Refining a nanobody against a bacterial cupin domain protein

The starting design is a nanobody (VHH) that lays its three CDR loops across strands and neighbouring loops of its target, a bacterial (S)-ureidoglycine aminohydrolase cupin domain-containing protein.

Target sequence: MPSMYHQPPTAVTGPLEPRGQREGADSGDPQIAWTAFDSSDDVKVGVWEAAAGGWPIVNRENTETCYIISGRATITDDETGEKNEISAGHVVTFPKGWSGRWDVTETIRKVYCIAVPATDG

Starting nanobody: EVQLVESGGGLVQAGGSLRLSCAASGFTYDEGNTYWYRQAPGKQRVVVASISFTGRIKYSNSVKGRFTISRDNAKNTVYLQMNSLKPEDTAVYYCARDGFTPGYVTRHWGQGTQVTVSS

Predicted starting complex, target first:
């Protein structure tokens, strides 16, 4: 029987594990950090942060919903050309298959929840 | 280049044991979970054991108590110790591991190792 998962507020607001430059960045030098939390097998949960910079996303493999804690980015949707600014308080969903780009203008921090393929493959 | 290499499969009599190994290389981050799947002839591939990046372990009911998953981080290798083997355990066994970064998860697969349990 699974128990619930939880993290203290300091895991969300405190220091994150540095991970270097965001792979695929094509503008700026966006340094990223994240700390992954233990969670059920069907989602990945954690906190992620990126400094200013930009990168494309091509054909996302997983749906991600996230809550923006702080910072600012412009998200461009490749299919429609629509640009949306995201910042503190936004709930944002990037569906599986989505293509677009992030352009971070102020260091952005988010709680993420990423759907993972079911255990049957 | 990400690779998963399974080894340790073979032919064994019912009641016997085998230890499978899954050696991983080329993964940038450690936050990926590792899974053992099996695919019996004519059946769909199913997970039988998993170990999370934090060490949380799960087993399917069909193998619980007989199989043990473990991890050696120094060797970047995950093992499946299979005891009390039954003919119903005959399958190709696949190691899988998530290449995890926030916003992006890809499940990578080994090529599989055959386990055949004779009566």
């Amino acid at each position: 029987m699974p128990s619930m998962y939880h993290q203290p507020p300091t895991a969300v607001t405190g220091p994150l594990e540095p991970r270097g430059q965001r792979e695929g960045a094509d503008s700026g030098d966006p340094q990223i950090a994240w700390t992954a939390f233990d969670s059920s097998d069907d989602v990945k949960v954690g906190v992620w942060e990126a400094a200013a910079g930009g990168w494309p996303i091509v054909n996302r493999e997983n749906t991600e919903t996230c809550y923006i804690i702080s910072g600012r980015a412009t998200i461009t949707d490749d299919e429609t050309g629509e640009k949306n600014e995201i910042s503190a308080g936004h709930v944002v969903t990037f569906p599986k298959g989505w293509s677009g780009r992030w352009d971070v203008t102020e260091t952005i921090r988010k709680v993420y929840c990423i759907a993972v393929p079911a255990t049957d493959g | 280049e990400v690779q998963l290499v399974e080894s340790g499969g073979g032919l064994v009599q019912a009641g016997g044991s085998l230890r499978l190994s899954c050696a991983a290389s080329g993964f940038t981050y450690d936050e990926g979970n590792t899974y053992w799947y099996r695919q019996a002839p004519g059946k769909q591939r199913v997970v039988v054991a998993s170990i999370s990046f934090t060490g949380r372990i799960k087993y399917s009911n069909s193998v619980k108590g007989r199989f043990t998953i473990s991890r050696d981080n120094a060797k970047n290798t995950v093992y499946l110790q299979m005891n009390s083997l039954k003919p119903e355990d005959t399958a190709v066994y696949y190691c899988a591991r998530d290449g995890f970064t926030p916003g992006y998860v890809t499940r990578h697969w080994g090529q599989g190792t055959q386990v055949t349990v004779s009566s």

Numbering is sequential along each chain, not by an antibody scheme, and all substitutions are in the binder. In CDR1, Tyr29 rests on target Trp34 and Glu31 pairs with target Arg19. CDR2 meets the target's acidic Asp38 and Asp41. In CDR3, Phe100 and Pro102 cover a patch that includes target Trp34, Trp48 and Tyr112. All structures and outcomes come from computational prediction, with nothing measured in a laboratory.

1. What do p.Pro102Phe and p.Val105Ile do together? The variant scores level with the starting design, which remains the current lead. Ile105 adds packing on target Ile114, but Phe102 leaves the target's aromatic patch and only grazes its Arg22. Gain and loss may cancel.

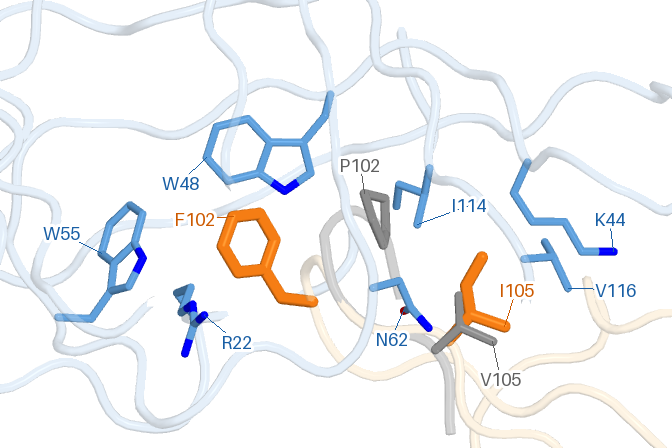
Substitutions p.Pro102Phe and p.Val105Ile, with old side chains gray, new ones orange and target residues, including Arg22, Trp48 and Ile114, blue. Here and below, any dashes link polar atoms that lie close in one sampled model; the text counts only contacts that most of the models share.

2. How does p.Phe100Met fare? It scores about the same as the current lead and is not kept. Phe100 lies against target Ala36, Lys44 and Tyr112, whereas methionine settles on target Trp34, suggesting that this position does not need a ring.

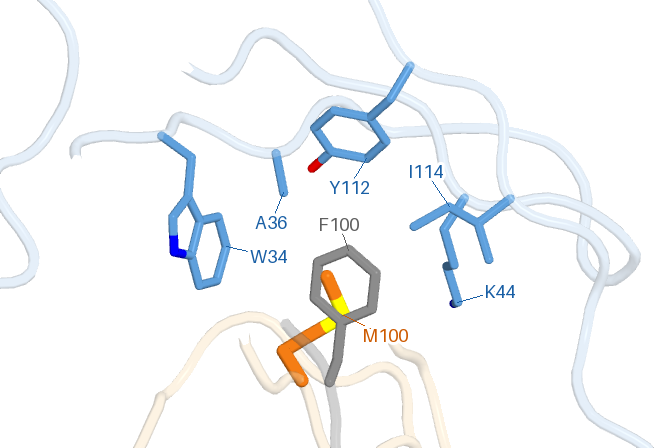
Substitution p.Phe100Met near target Trp34, Ala36, Lys44 and Tyr112.

3. What comes of p.Asn33Trp in CDR1? The result is roughly a tie, so the current lead stays. Asn33 hardly reaches the target, while tryptophan packs on target Asp41 and hydrogen-bonds to the Ser39 backbone. Binder Tyr104 loses its contact with target Glu61, perhaps offsetting this.

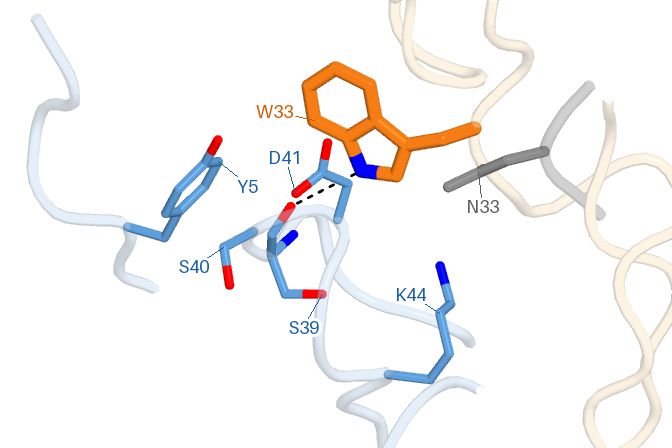
Substitution p.Asn33Trp beside target Ser39, Asp41 and Lys44.

4. What happens with p.Asn33Leu, p.Arg56Lys, p.Tyr104His and p.Arg107Ile? The variant scores below the current lead and is dropped. Beforehand, Arg56 engages target Tyr5 and Asp38, Tyr104 touches target Glu61, and the other two make little contact. The variant cannot be placed reliably, so contacts cannot identify the cause.

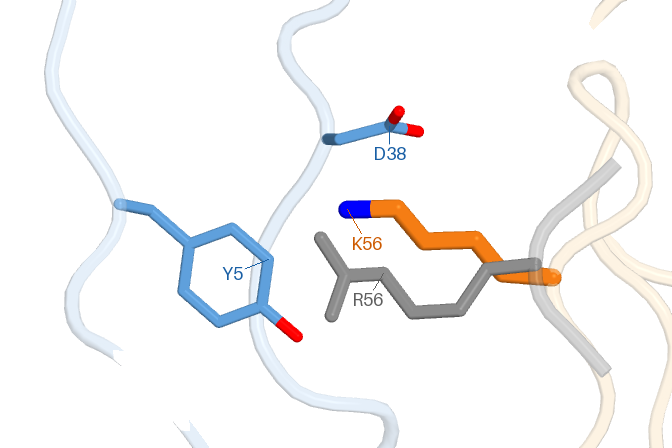
Substitution p.Arg56Lys with target Tyr5 and Asp38.

5. How do the conservative p.Tyr29Phe and p.Asp98Asn compare? They score below the current lead, with no dependable binding arrangement predicted. One removes a hydroxyl from the ring on target Trp34, the other a negative charge near target Lys44. Either could matter.

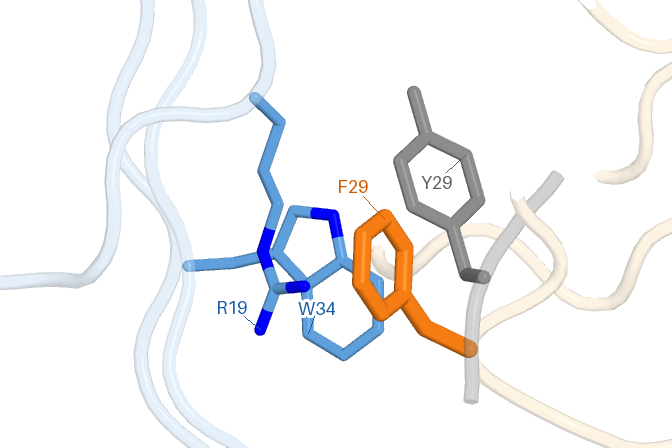
Substitution p.Tyr29Phe near target Arg19 and Trp34.

6. What follows from p.Tyr29Ile, p.Pro102Tyr, p.Gly103Gln and p.Thr106Asn? This set scores below the current lead. All four original residues contact the target, with Gly103 and Thr106 hydrogen-bonding to its Arg60 and Glu61. The new complex is too uncertain to single out one substitution.

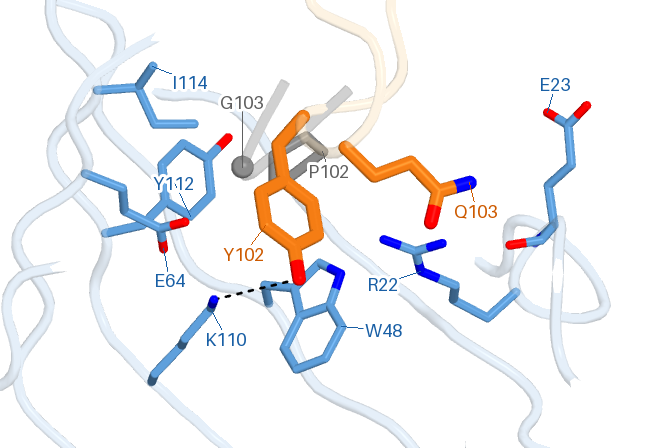
Substitutions p.Pro102Tyr and p.Gly103Gln among target Arg22, Glu23, Trp48 and Tyr112.

7. What does p.Tyr29Leu do alone? It scores below the current lead, and Tyr29 stays. No trustworthy placement emerges, which suggests that leucine, though hydrophobic, cannot stand in for tyrosine against target Trp34.

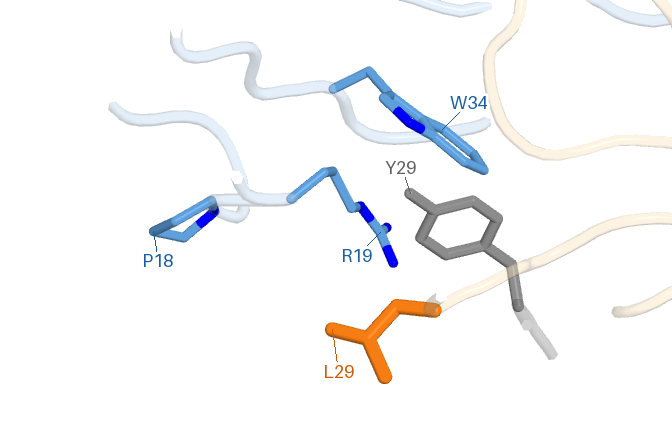
Substitution p.Tyr29Leu beside target Pro18, Arg19 and Trp34.

8. What is the effect of p.Gly103Asp in CDR3? The variant scores above the current lead and replaces it. Aspartate retains glycine's backbone hydrogen bond to target Arg60 and adds a salt bridge to target Arg22. Supplying a complementary charge where there was no side chain probably explains the gain.

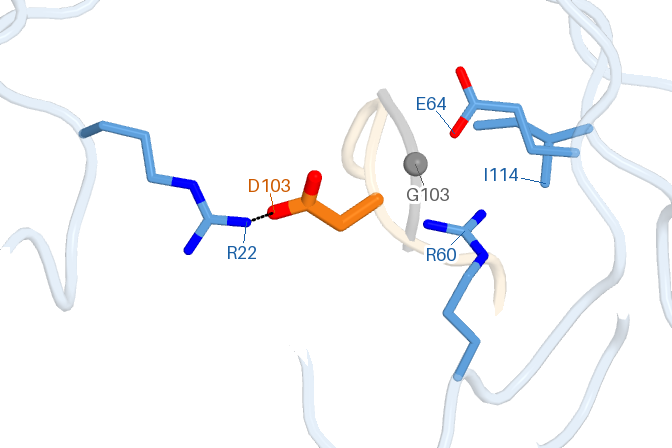
Substitution p.Gly103Asp with target Arg22 and Arg60.

9. How do p.Tyr29Val, p.Tyr35Arg, p.Thr54Asp and p.Arg56Lys fare? They score far below the current lead, and no reliable complex is predicted. Thr54 and Arg56 previously engage target Asp38, which an aspartate at 54 might repel, but the loss of either tyrosine could also be responsible.

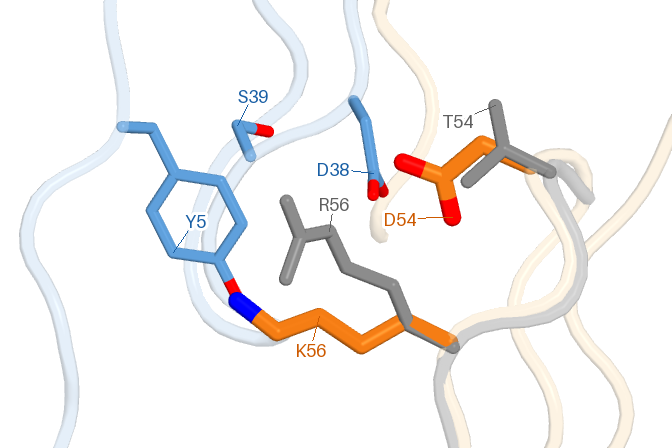
Overlay showing p.Thr54Asp and p.Arg56Lys near target Tyr5, Asp38 and Ser39.

10. What about p.Glu31Asp, p.Thr54Ser, p.Lys58Arg and p.Pro102Tyr? Together they score above the current lead, and all four carry forward. Where proline sat on the aromatic patch, Tyr102 reaches target Arg22, Glu23 and Ile32, hydrogen-bonding to the Glu23 backbone and, through its own backbone, to target Trp48. Asp31 keeps the salt bridge to target Arg19 and adds a hydrogen bond to target Trp34. Ser54 still bonds to target Asp38, and position 58 remains marginal. Positions 31 and 102 seem the likeliest contributors, though neither is isolated.

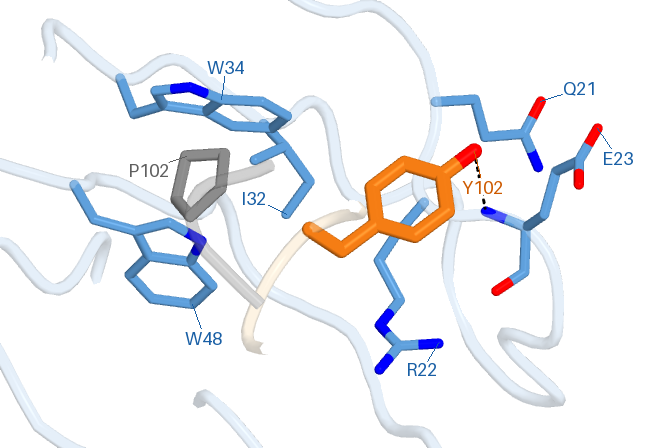
Overlay showing p.Pro102Tyr among target Arg22, Glu23, Ile32 and Trp48.

11. Where do p.Arg56Leu, p.Phe100Ile, p.Tyr102Asp and p.Arg107Leu leave the design? It scores below the current lead. Asp102 gains a salt bridge to target Arg22, but position 100 gives up target Tyr112 and Ile114, and Leu107 loses a hydrogen bond to the target's Asp41 backbone. The new charge pair apparently cannot cover the losses.

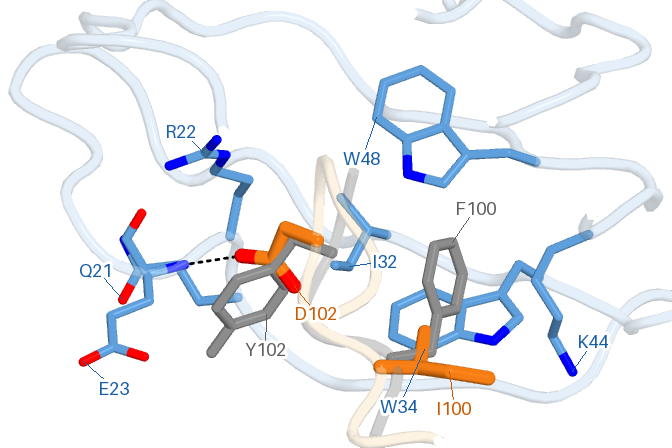
Substitutions p.Phe100Ile and p.Tyr102Asp near target Arg22, Ile32, Trp34 and Lys44.

12. Does p.Thr101Gly make a difference? It scores below the current lead, so threonine stays. Thr101 has no steady target contact and glycine only brushes target Trp34, so local contacts do not explain this. Binder Tyr35 loses its hydrogen bond to target Lys44, and glycine may loosen CDR3.

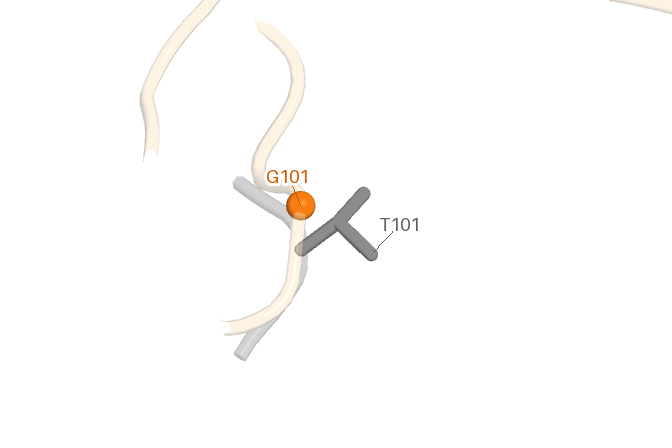
Substitution p.Thr101Gly, with no target residue close enough to draw.

13. What results from pairing p.Phe100Arg with p.Val105Ile? Scoring above the current lead, this variant takes its place. Arg100 still lies on target Trp34 and trades packing on target Tyr112 and Ile114 for a hydrogen bond to that tyrosine. The larger Ile105 picks up target Ile114 and Val116. Both fits seem sensible, since arginine can lie flat on a ring and isoleucine suits aliphatic neighbours, but their contributions cannot be separated.

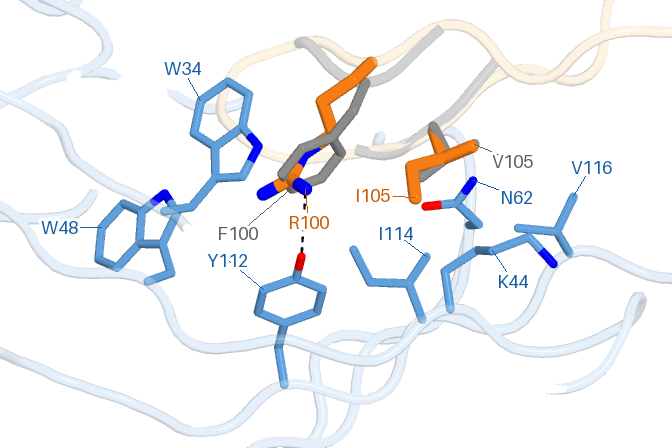
Substitutions p.Phe100Arg and p.Val105Ile with target Trp34, Tyr112, Ile114 and Val116.

14. What if p.Arg100Phe and p.Tyr102Pro restore two starting residues? The variant scores far below the current lead. Phe100 lacks the hydrogen bond to target Tyr112, and Pro102 merely skims target Ile32 and Trp48, giving up tyrosine's hold on target Gln21, Arg22 and Glu23. That lost reach plausibly contributes.

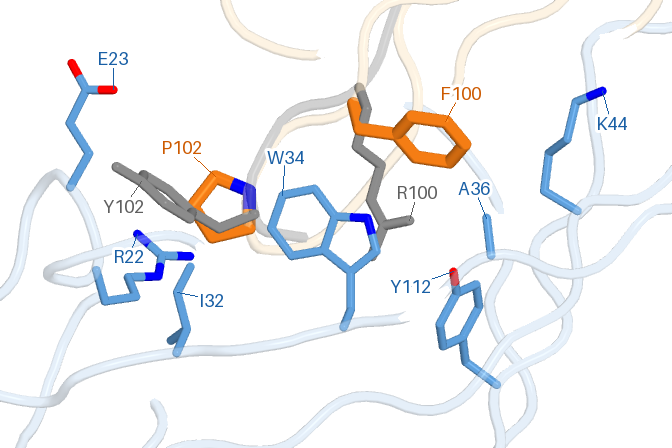
Substitutions p.Arg100Phe and p.Tyr102Pro near target Arg22, Ile32, Trp34 and Tyr112.

15. How does the design respond to p.Asn33Gln and p.Ser52Thr? It scores above the current lead, and both are kept. Asn33 scarcely meets target Lys44, whereas the longer glutamine hydrogen-bonds to both that lysine and target Asp41. Thr52 preserves serine's hydrogen bond to target Asp38 and adds packing there. Either small extension may improve the fit.

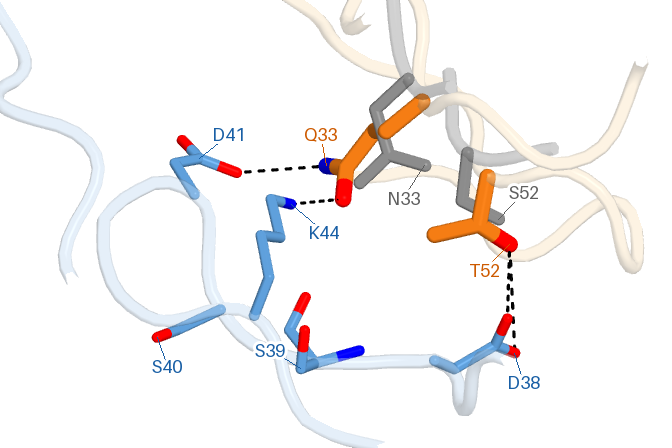
Substitutions p.Asn33Gln and p.Ser52Thr beside target Asp38, Asp41 and Lys44.

16. What do p.Thr52Tyr and p.Asp98Gly bring? The pair scores far below the current lead and yields no credible placement. Glycine cannot make Asp98's salt bridge to target Lys44, and tyrosine may be too bulky for threonine's place against target Asp38.

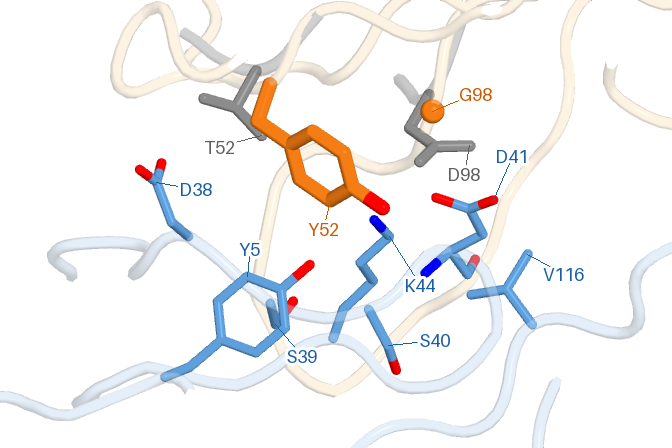
Overlay showing p.Thr52Tyr and p.Asp98Gly near target Asp38, Asp41 and Lys44.

17. How does p.Tyr35Arg fare by itself? Far below the current lead is where it scores. Tyr35 packs on target Asp41 and hydrogen-bonds to target Lys44. Arginine forms a salt bridge with that aspartate but brings positive charge close to the lysine, while binder Gln33 and Arg58 lose their bonds to the aspartate. Repulsion and competition probably outweigh the new pair.

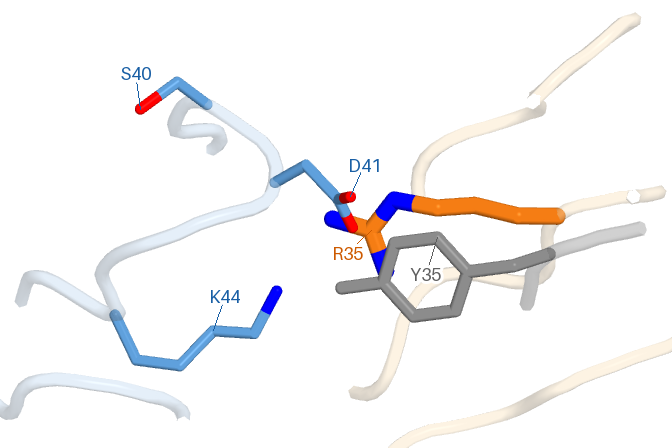
Substitution p.Tyr35Arg with target Ser40, Asp41 and Lys44.

18. What happens on reverting p.Asp31Glu, p.Arg58Lys, p.Arg100Phe and p.Tyr102Pro? The variant scores far below the current lead. Positions 31 and 58 keep their salt bridges, and Phe100 and Pro102 cover the aromatic patch, but the hydrogen bonds of Arg100 and Tyr102 vanish. The nanobody also shifts, and its Gln33 releases target Asp41 and Lys44, so the cost may be spread across the interface.

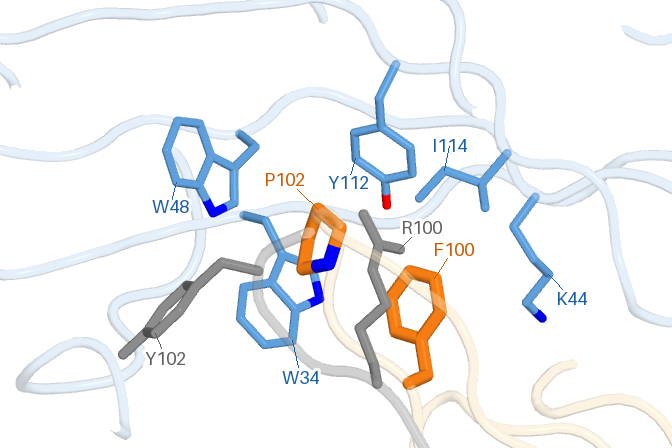
Overlay showing p.Arg100Phe and p.Tyr102Pro among target Trp34, Trp48 and Tyr112.

19. What comes of p.Gln33Glu, p.Thr52Ser, p.Arg58Lys and p.Arg100Met? This combination scores below the current lead. Glu33 pairs with target Lys44, but neither it nor Lys58 holds target Asp41. Ser52 loses packing on target Asp38, and Met100 lacks the hydrogen bond to target Tyr112. These losses may add up.

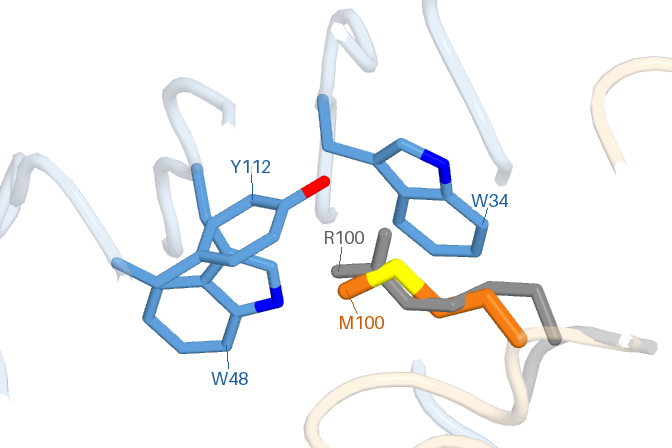
Substitution p.Arg100Met beside target Trp34, Trp48 and Tyr112.

The best design overall is variant 15, which scores far above the start and has a confidently predicted interface. It carries p.Glu31Asp, p.Asn33Gln, p.Ser52Thr, p.Thr54Ser, p.Lys58Arg, p.Phe100Arg, p.Pro102Tyr, p.Gly103Asp and p.Val105Ile.

Final nanobody: EVQLVESGGGLVQAGGSLRLSCAASGFTYDDGQTYWYRQAPGKQRVVVASITFSGRIRYSNSVKGRFTISRDNAKNTVYLQMNSLKPEDTAVYYCARDGRTYDYITRHWGQGTQVTVSS

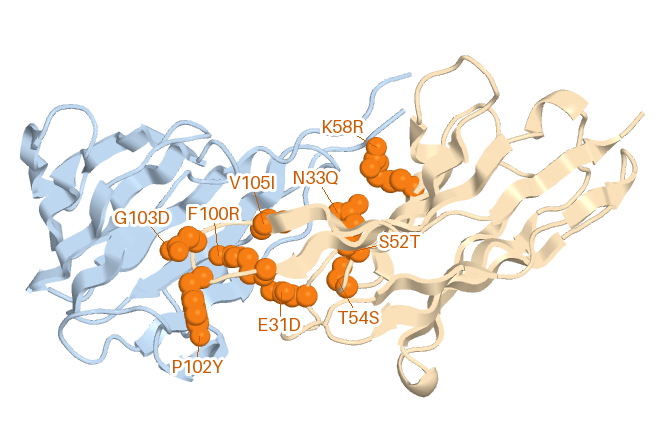
The whole final complex, with the target pale blue, the binder pale orange and side chains that differ from the start as orange spheres.

What does this target want from a binder? Around its aromatic patch, the predictions favor side chains that both pack and hydrogen-bond: arginine at binder position 100 against target Trp34 and Tyr112, and tyrosine at 102 reaching target Gln21 to Glu23. Isoleucine at 105 covers target Ile114 and Val116, and tyrosine at 29 rests on target Arg19 and Trp34. Aspartates at 31 and 103 answer target Arg19 and Arg22, with Asp103 the only gain shown by a lone substitution.

Around target Asp38, Asp41 and Lys44, the predictions favor a balanced polar network on the binder: small hydroxyl side chains at 52 and 54, neutral Gln33 and Tyr35 spanning the opposite charges, and Arg58 and Asp98 supplying salt bridges. They disfavor arginine at 35, leucine at 29 and glycine at 101. On the evidence of combined substitutions, they also argue against other replacements of Tyr29, against bulk at 52 with loss of the acid at 98, and against returning 100 and 102 to phenylalanine and proline.